Scientist: The target is bacterial hydrogenase 2 maturation protease: MTDRAPILVLGLGNELFTDEGLGIHAARRIEAMGLEGVDVLDGGTLGIALLPELEGRDAVLILDAMIMPEEPPGTVVKLQENELDRPVQMLFSAHQFGIGETIAAARLVGQAPTRLTAVGMVPFSLETGYGLSPEADGALVHMIDEALDVLTGWGIHA

The starting design is a 73-residue minibinder: SERRRRRRRRRRRQYRIVEEFLEVYEEVQDGIFEEAREMGFSREEILDIRVFLRMVFYEVLEMFREIFEREDQ

Computed backbone of the complex, before any changes:
């Protein structure tokens, strides 16, 4: 038995590739707010290790960079669970086992959260480099605002 | 109740099987991508492989779903 918050904010990505770290940076900003009822996890590029983290959660908010060829960089997108676990070309991170596969497995064994939402931003850069591009850093507030709107809708007081 | 306890034991076994599959699949997938990069596959070709591997993953999950449904009946 673990003493877990009912809501998990899960930041995904890779900080070593500029805006591929968007989800991790957004998660850190939210963690710094100290919200009651919320656990924040730097999920990085973890694959299967994320499955146990979903256990017992009422809701999970995923934060990540999203590759959307038809959308300009800086676009903030909100996706529901049914948009994440289908075999569709939707790459949050290019480097490992996808979160969609982990969610599908969790659903199969009855461990999926009741509510699952992803908030992402289209990156300005995916080049090698520590930290966000200046453009993404300036736009991060929009991703955080959308994330907070989701959390408020789930009953969190921010 | 004893019925609820048996259901929990069955669910734990199902979870372990899926977890073991995920571990193997992740290892295989990582190895395939590493080899493809070493062979000089383009980004587009690697994305095609990922789409294919994802389709295989979901087919295996569907097989598990069918097996687990029979066990739950």
């Amino acid at each position: 038995m673990t003493d877990r918050a009912p809501i998990l904010v899960l930041g995904l990505g890779n900080e070593l590739f500029t805006d591929e770290g968007l989800g991790i940076h957004a998660a850190r900003r939210i963690e710094a707010m100290g919200l009651e009822g919320v656990d924040v996890l730097d999920g990085g590029t973890l694959g299967i290790a994320l499955l146990p983290e979903l256990e017992g959660r009422d809701a999970v908010l995923i934060l990540d960079a999203m590759i959307m060829p038809e959308e300009p960089p800086g676009t903030v997108v909100k996706l529901q669970e049914n948009e994440l676990d289908r075999p569709v070309q939707m790459l949050f991170s290019a480097h490992q086992f996808g979160i969609g596969e982990t969610i599908a497995a969790a659903r199969l064994v009855g461990q999926a959260p009741t509510r699952l939402t992803a908030v992402g931003m289209v990156p300005f850069s995916l080049e090698t480099g520590y930290g966000l591009s200046p453009e993404a850093d300036g736009a991060l507030v929009h991703m955080i605002d959308e994330a907070l709107d989701v959390l408020t809708g789930w009953g969190i007081h921010a | 109740s004893e019925r609820r306890r048996r259901r929990r034991r069955r669910r734990r076994r199902q979870y372990r099987i899926v977890e073991e599959f995920l571990e193997v699949y992740e290892e295989v997938q990582d190895g395939i991508f590493e080899e493809a990069r070493e062979m000089g596959f383009s980004r587009e070709e690697i994305l095609d492989i990922r789409v294919f591997l994802r389709m295989v993953f979901y087919e295996v999950l569907e097989m598990f779903r069918e097996i687990f449904e029979r066990e739950d009946q």

All structures and binding outcomes here are computational predictions, and none has been measured.

The first step combines Y15D, E23H and F68L in the binder. Is that predicted to bind more strongly than the starting design, or more weakly?

Colleague: Far more weakly. At the start, binder Tyr15 lies against target Leu51, Val109 and Gln111, binder Glu23 against target Ile48, and binder Phe68 against target Leu108. The variant cannot be placed reliably on the target. A charged aspartate plausibly suits those mostly hydrophobic neighbours less well than a tyrosine ring, but the three effects cannot be separated here.

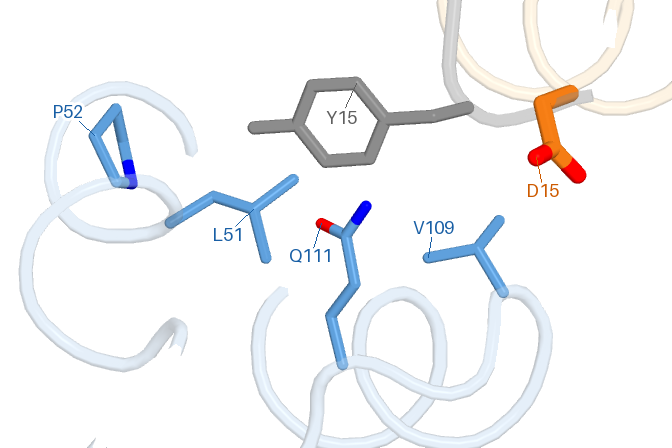
Binder substitution Y15D near target Leu51, Pro52, Val109 and Gln111, with the old side chain gray, the new one orange and target residues blue. Here and below, any dashes link polar atoms that lie close in one sampled model; only those that persist from model to model count as bonds in the text.

Scientist: Is F68L alone tolerated without loss of affinity?

Colleague: No, predicted affinity falls, so the starting sequence remains the working design. The binder's Phe68 ring rests on target Leu108, whereas the leucine variant has no dependable bound arrangement. Both side chains are hydrophobic, which suggests that the ring's reach or broad face matters.

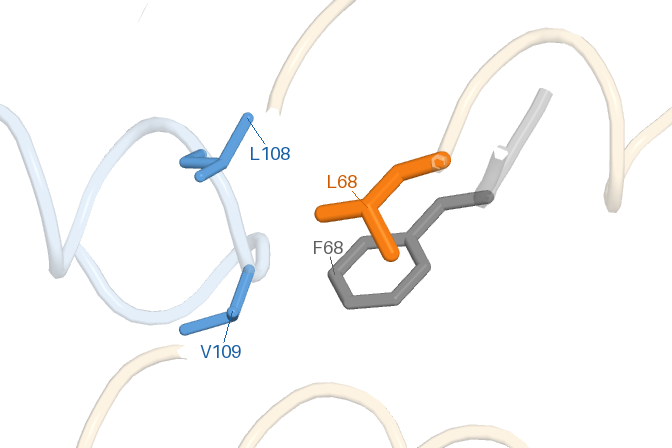
Binder substitution F68L near target Leu108 and Val109.

Scientist: What do you predict E26F does to target engagement?

Colleague: It probably strengthens it, and E26F enters the working design. Binder Glu26 hydrogen-bonds to the backbone of target Ile48 and touches target Phe97, while phenylalanine settles against target Gly98 and Glu101. Glycine leaves backbone exposed, which may offer the ring a flat seat. The binder also shifts: its Glu19 and Leu22 reach target Leu51, Leu22 trades target Ile48 for Glu101, and its Tyr25 and Tyr58 leave target Phe97 and Asp85, respectively. Some of the benefit may come from that repositioning.

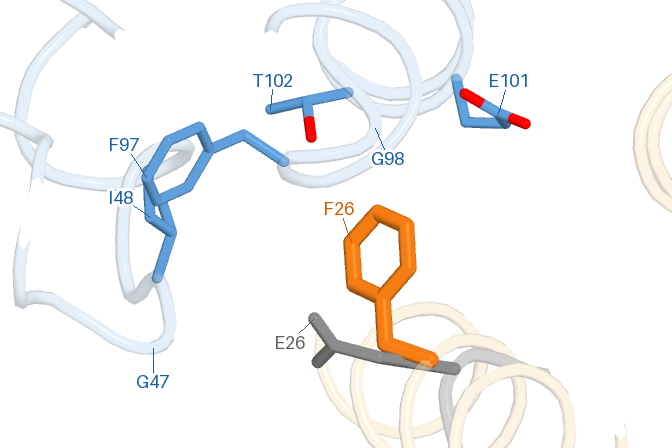
Binder substitution E26F near target Ile48, Phe97, Gly98 and Glu101.

Scientist: Do F26D, R54N and Y58K together make a stronger binder than the working design, or a weaker one?

Colleague: A much weaker one, by prediction. They remove the binder's Phe26 ring from target Gly98 and Glu101, its Arg54 salt bridge to that glutamate, and its Tyr58 ring from target Ala104. No trustworthy complex emerges. Adding a negative charge near target Glu101 while removing a positive partner looks unfavourable, though no single substitution can be blamed.

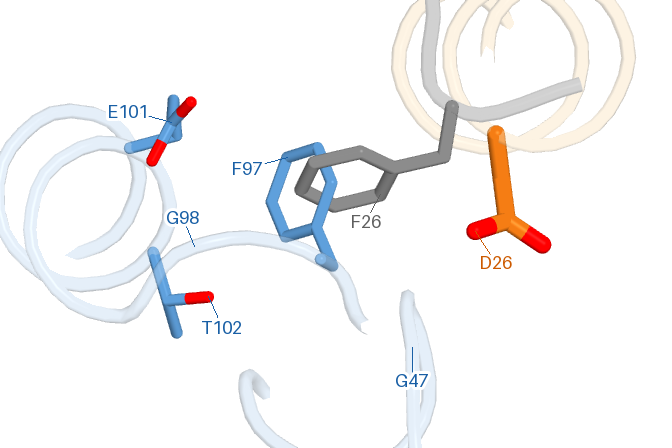
Binder substitution F26D near target Phe97, Gly98, Glu101 and Thr102.

Scientist: Is V18I tolerated without losing affinity?

Colleague: Yes, with predicted affinity about unchanged. Val18, on the binder's first helix, meets target Ala105 and Val109, and isoleucine also reaches target Leu108. This hydrophobic patch seems to have room for another carbon without rewarding it. The working design keeps valine.

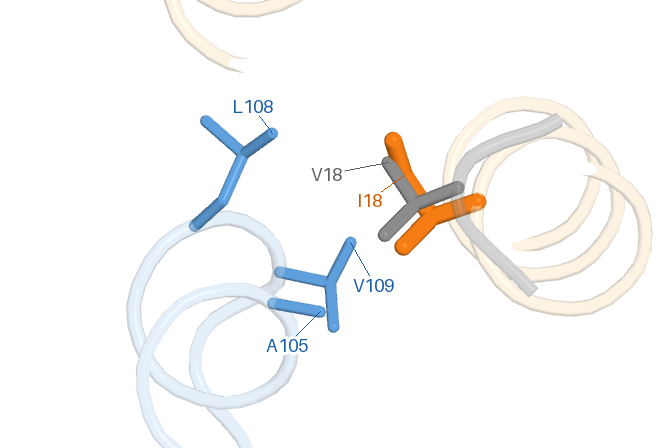
Binder substitution V18I near target Ala105, Leu108 and Val109.

Scientist: What is the expected consequence of L61F for engagement?

Colleague: Probably far weaker engagement, so leucine stays. Leu61, on the binder's second helix, sits against target Ala104. Phenylalanine extends to target Ala105 and Leu108 as well, and the binder moves. The bulkier ring may disturb the fit between the helices, so touching more residues need not mean fitting better.

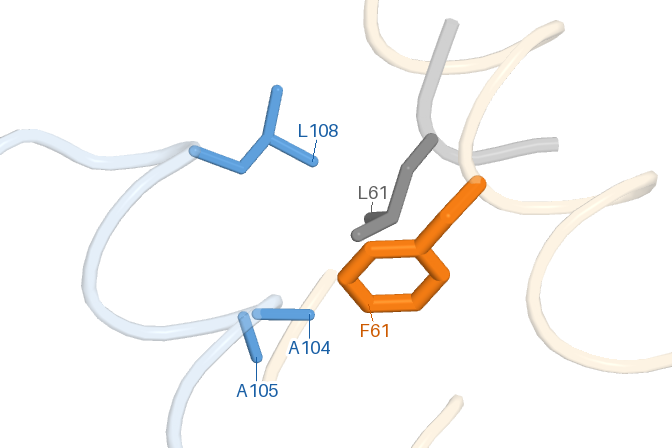
Binder substitution L61F near target Ala104, Ala105 and Leu108.

Scientist: Which better describes the variant with R9I, E23K and R43D, stronger or weaker?

Colleague: Neither; it is predicted to bind about equally well, and it is not carried forward. None of these binder positions holds a consistent contact with the target before or after, which may be why such sizeable charge changes make little difference.

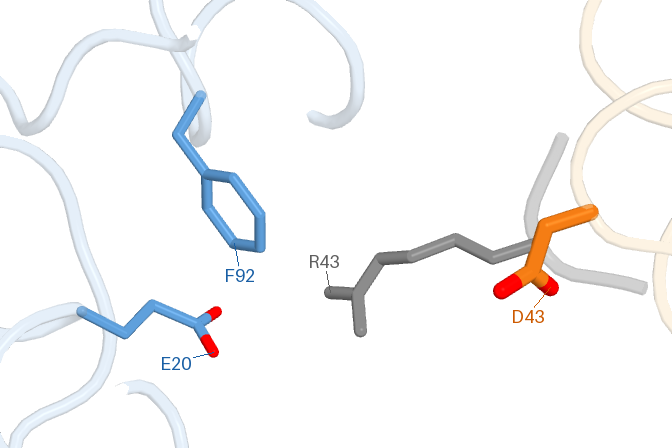
Binder substitution R43D with target Glu20 and Phe92.

Scientist: Can the binder take R43Y without loss of affinity?

Colleague: Yes, computed affinity stays about level. Binder Arg43 has no lasting partner on the target, and tyrosine only grazes target Ile67. The position appears peripheral, and the working design retains arginine.

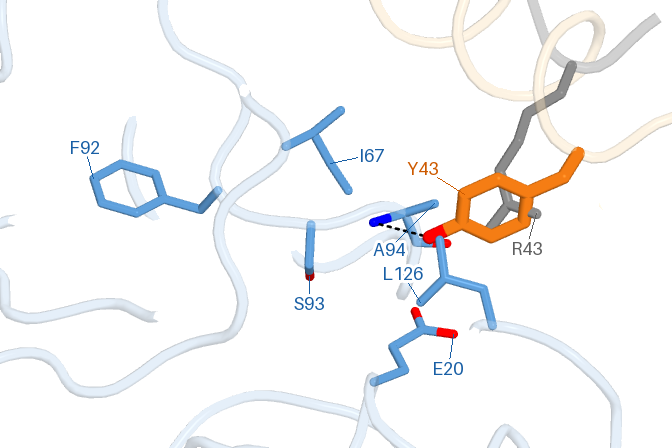
Binder substitution R43Y with target Glu20, Ile67, Phe92 and Leu126.

Scientist: Predict the effect of Q14Y on engagement.

Colleague: Probably weaker, so Gln14 stays in the binder. Either side chain just brushes target Val109. Elsewhere, binder Glu19 loses target Leu51, binder Glu23 gains target Ile48, and binder Tyr58 forms a hydrogen bond to the backbone of target Gly100. These mixed changes do not clearly explain the decline.

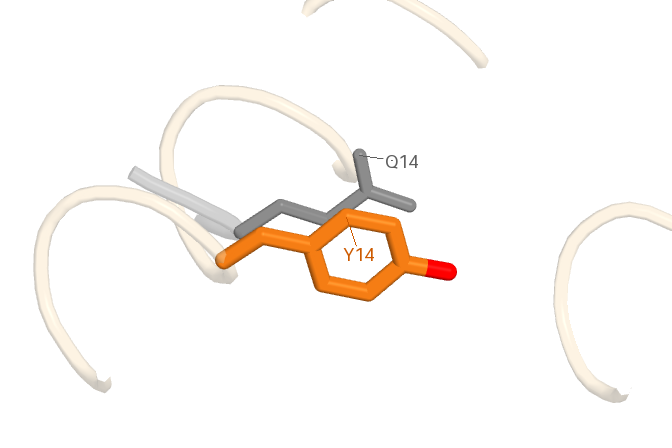
Binder substitution Q14Y, with no target residue close enough to be drawn.

Scientist: Is the E19D variant a stronger binder or a weaker one?

Colleague: Neither; modelled binding is about equivalent, and glutamate stays. Binder Glu19 lies against target Leu51, and aspartate touches both that leucine and target Pro52. Hydrogen bonds appear elsewhere, while binder Leu22 loses target Leu51. Exchanging one acid for another may do little for this nonpolar surface.

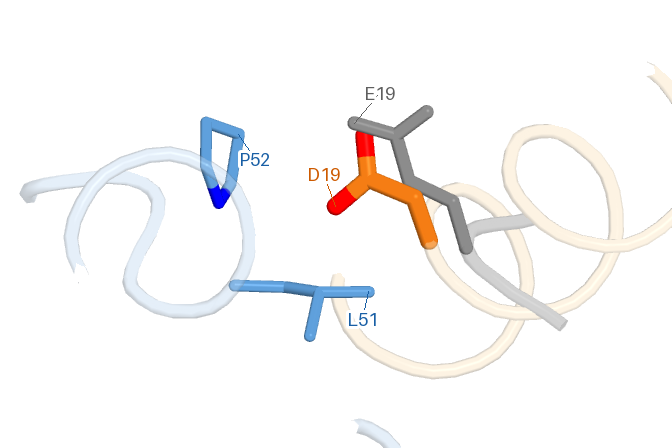
Binder substitution E19D near target Leu51 and Pro52.

Scientist: Is R65L tolerated with affinity intact?

Colleague: No, it is predicted to lose affinity, so arginine remains. Binder Arg65 and its leucine replacement both rest on target Leu108, but the binder's Tyr15 loses target Gln111 and its Glu19 loses target Leu51. The cause is uncertain. Arginine's long hydrocarbon stem may already provide the packing that leucine could offer.

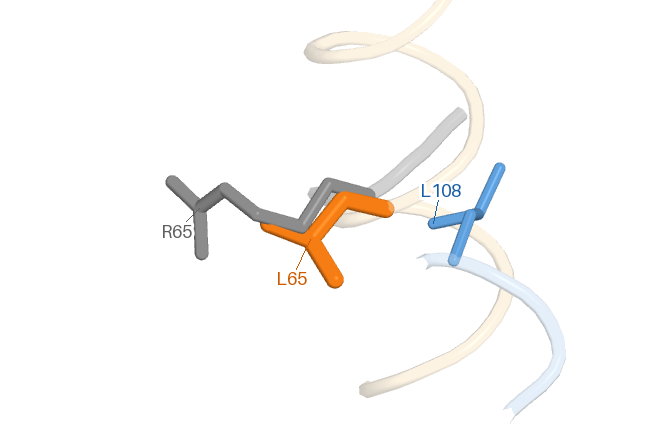
Binder substitution R65L beside target Leu108.

Scientist: What should V18Y do to engagement?

Colleague: It is expected to weaken it greatly, and it is dropped. Binder Val18 nestles against target Ala105 and Val109, while the tyrosine variant has no reliable placement. Since isoleucine is tolerated, a reasonable inference is that this space accepts a compact aliphatic group but cannot hold a large ring.

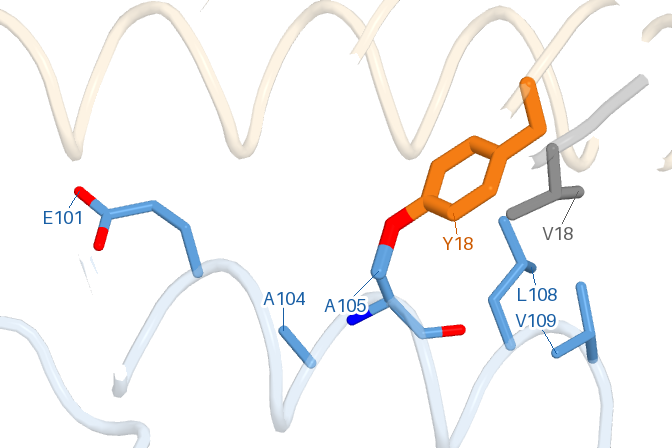
Binder substitution V18Y near target Ala104, Ala105, Leu108 and Val109.

Scientist: Does F26R give a stronger or a weaker binder than the working design?

Colleague: A weaker one in the predictions, so phenylalanine stays. Binder Phe26 covers target Gly98 and Glu101, whereas arginine lies against target Ile48 and Phe97, much as the original glutamate does. Binder Leu22 also loses target Glu101. Side chains of either charge fare worse than phenylalanine, suggesting that this site prefers a nonpolar ring.

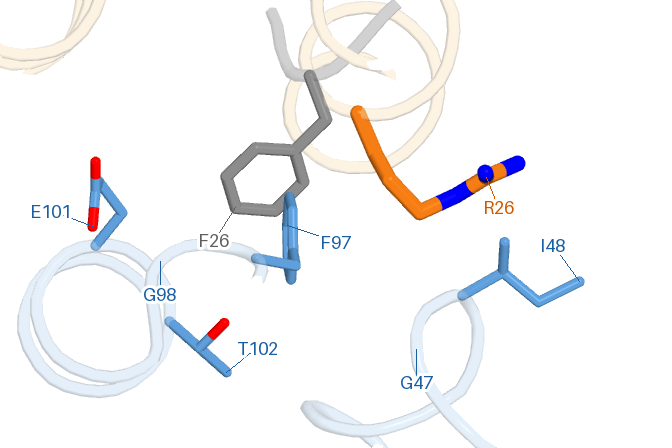
Binder substitution F26R near target Ile48, Phe97, Gly98 and Glu101.

Scientist: Are E19Y, E23K and Q29R tolerated together without loss of affinity?

Colleague: Yes, and predicted affinity even improves, so all three join the working design. Binder Tyr19 keeps the contact glutamate makes with target Leu51 and adds target Ile48. The other two binder positions gain steady partners: Lys23 leans on target Ile48, and Arg29 hydrogen-bonds to the backbone of target Gln96. Binder Leu22 regains target Ile48 but leaves Ala105, and binder Arg50 loses a salt bridge to target Glu101. Better cover of the hydrophobic surface and the new hydrogen bond could both help, but this step isolates no one substitution.

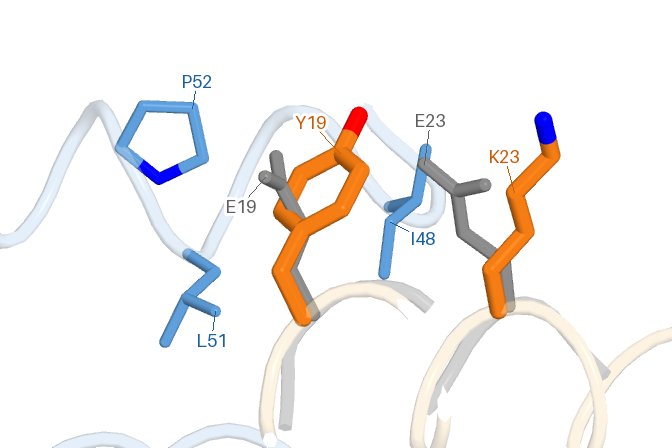
Binder substitutions E19Y and E23K near target Ile48, Leu51 and Pro52.

Scientist: On this working design, what do you predict for engagement with V18Y?

Colleague: Probably far weaker again, so valine stays. Binder Val18 now contacts target Ala105, Leu108 and Val109, and tyrosine once more leaves the bound arrangement uncertain. The same result in two backgrounds supports the idea of a size limit.

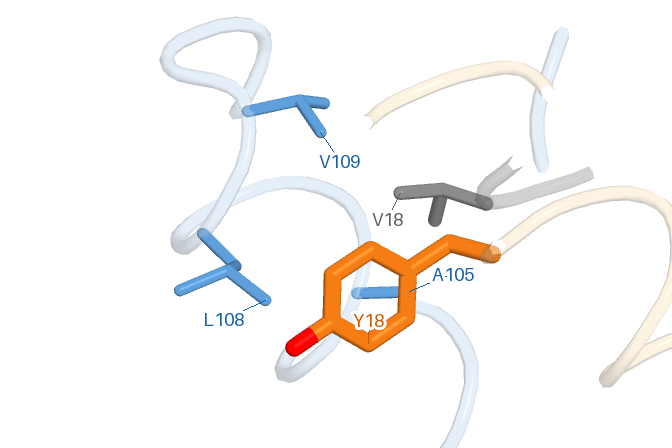
Binder substitution V18Y near target Ala105, Leu108 and Val109.

Scientist: Take Y15D, F26Y and R65Q together. Stronger or weaker?

Colleague: Predicted binding is far weaker, and none is kept. Binder Asp15 retains target Val109 but gives up tyrosine's contacts with target Leu51 and Gln111. Binder Phe26 touches target Ile48 and Gly98; tyrosine keeps the Ile48 contact and hydrogen-bonds to target Thr102 and the Gly98 backbone. Binder Gln65 stays on target Leu108, as arginine does. The new hydrogen bonds, including some from binder Arg11, evidently do not compensate. Y15D appears in both this and the first step, which casts suspicion on it without proving it responsible.

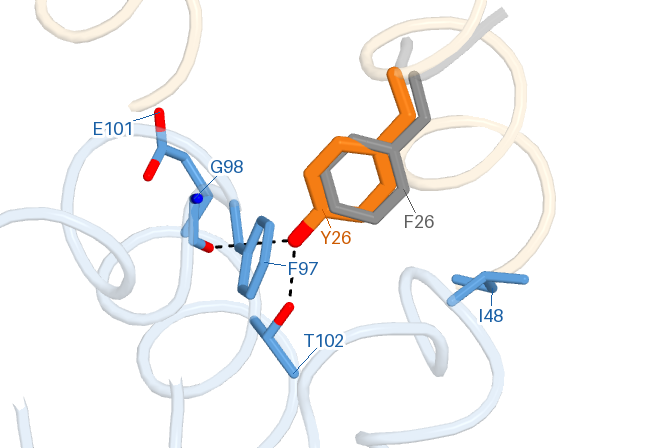
Binder substitution F26Y near target Ile48, Gly98, Glu101 and Thr102.

Scientist: Is Y25M tolerated without a cost in affinity?

Colleague: Yes, expected affinity is about the same, though the working design keeps tyrosine. Binder Tyr25 touches and hydrogen-bonds to target Glu101, while methionine turns to target Phe97, which binder Leu22 also reaches. The added nonpolar contact may offset the lost hydrogen bond.

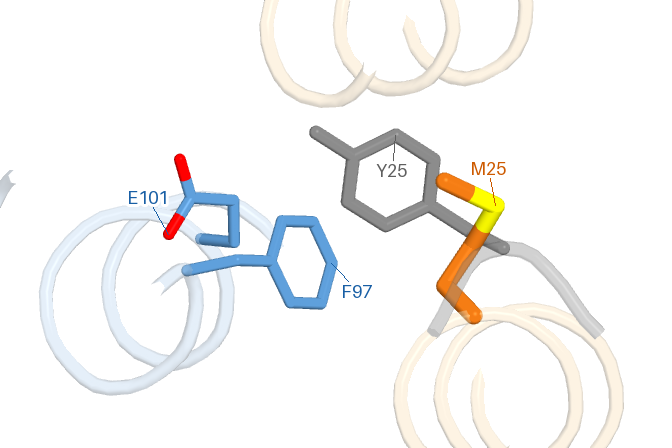
Binder substitution Y25M near target Phe97 and Glu101.

Scientist: What consequence do you expect L22I to have for engagement?

Colleague: Probably weaker engagement, so leucine is retained. Binder Leu22 spans target Ile48, Leu51, Glu101 and Thr102, and isoleucine holds only Thr102. The binder's Val18 also loses target Leu108, and its Tyr19 loses target Ile48. Leucine and isoleucine are the same size, so branching closer to the backbone is the likely difficulty.

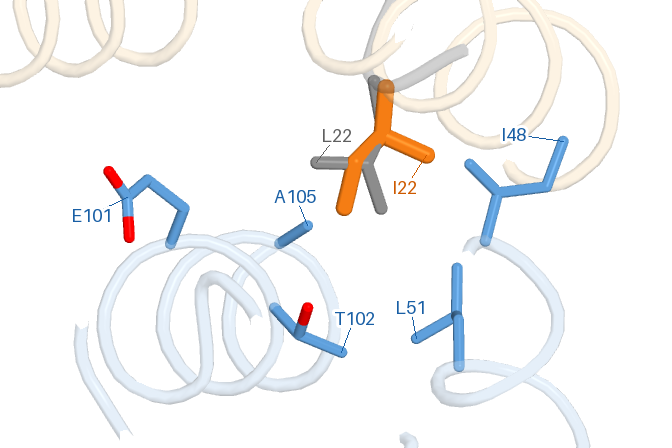
Binder substitution L22I near target Ile48, Leu51, Glu101 and Thr102.

Scientist: Which describes L47E better, a stronger binder or a weaker one?

Colleague: A stronger one, as computed, and it joins the working design. Before the substitution, Leu47 on the binder's second helix has no persistent target contact. Glutamate lies against target His95 and hydrogen-bonds to it, while binder Phe26 loses target Ile48. A carboxylate readily accepts a hydrogen bond from histidine, so this added polar anchor plausibly explains the gain.

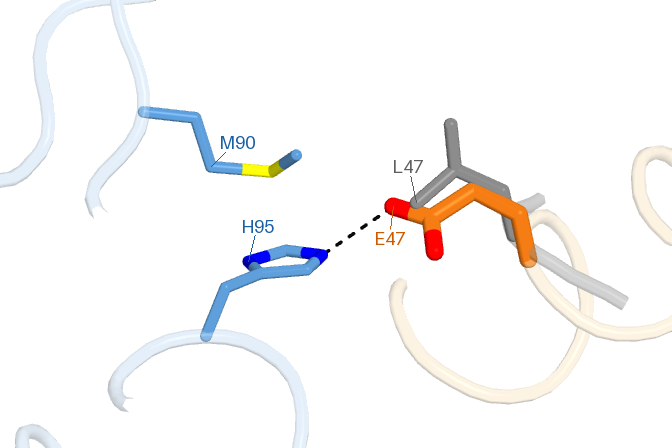
Binder substitution L47E near target Met90 and His95.

Scientist: Which design is best overall?

Colleague: The one carrying E19Y, E23K, E26F, Q29R and L47E. It is predicted to bind far better than the start, and its interface is modelled with confidence.

Its sequence is: SERRRRRRRRRRRQYRIVYEFLKVYFEVRDGIFEEAREMGFSREEIEDIRVFLRMVFYEVLEMFREIFEREDQ

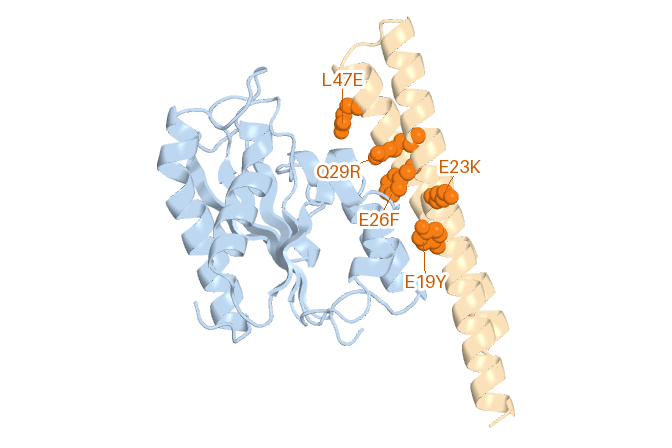
The whole final complex, with the target pale blue, the binder pale orange and side chains that differ from the start shown as orange spheres.

Scientist: What does this target want from a binder?

Colleague: The predictions favor closely fitted nonpolar side chains over target Ile48 and Leu51 and the stretch from Gly98 to Val109. On the binder's first helix, that means valine or isoleucine at 18, leucine at 22 and phenylalanine at 26. On the second, they favor Leu61 against target Ala104 and Ala105, with Arg65 and Phe68 over target Leu108. The binder's Tyr15, Tyr19, Lys23 and Tyr58 extend the packing, though their support comes only from combined substitutions.

Around that core, they favor polar groups with specific partners, most clearly binder Glu47 with target His95. Binder Arg29 bonding to the backbone of target Gln96 and binder Arg54 pairing with target Glu101 fit the pattern, but neither is tested alone. Binder position 25 accepts tyrosine or methionine, and positions 9 and 43 seem to matter little.

In the binder, the predictions argue against large rings at 18 and 61, tyrosine at 14, isoleucine at 22, a charge at 26, leucine at 65 or 68 and, less certainly, aspartate at 15. They favor a side chain shaped for its site over one that merely adds bulk, hydrophobicity or contacts.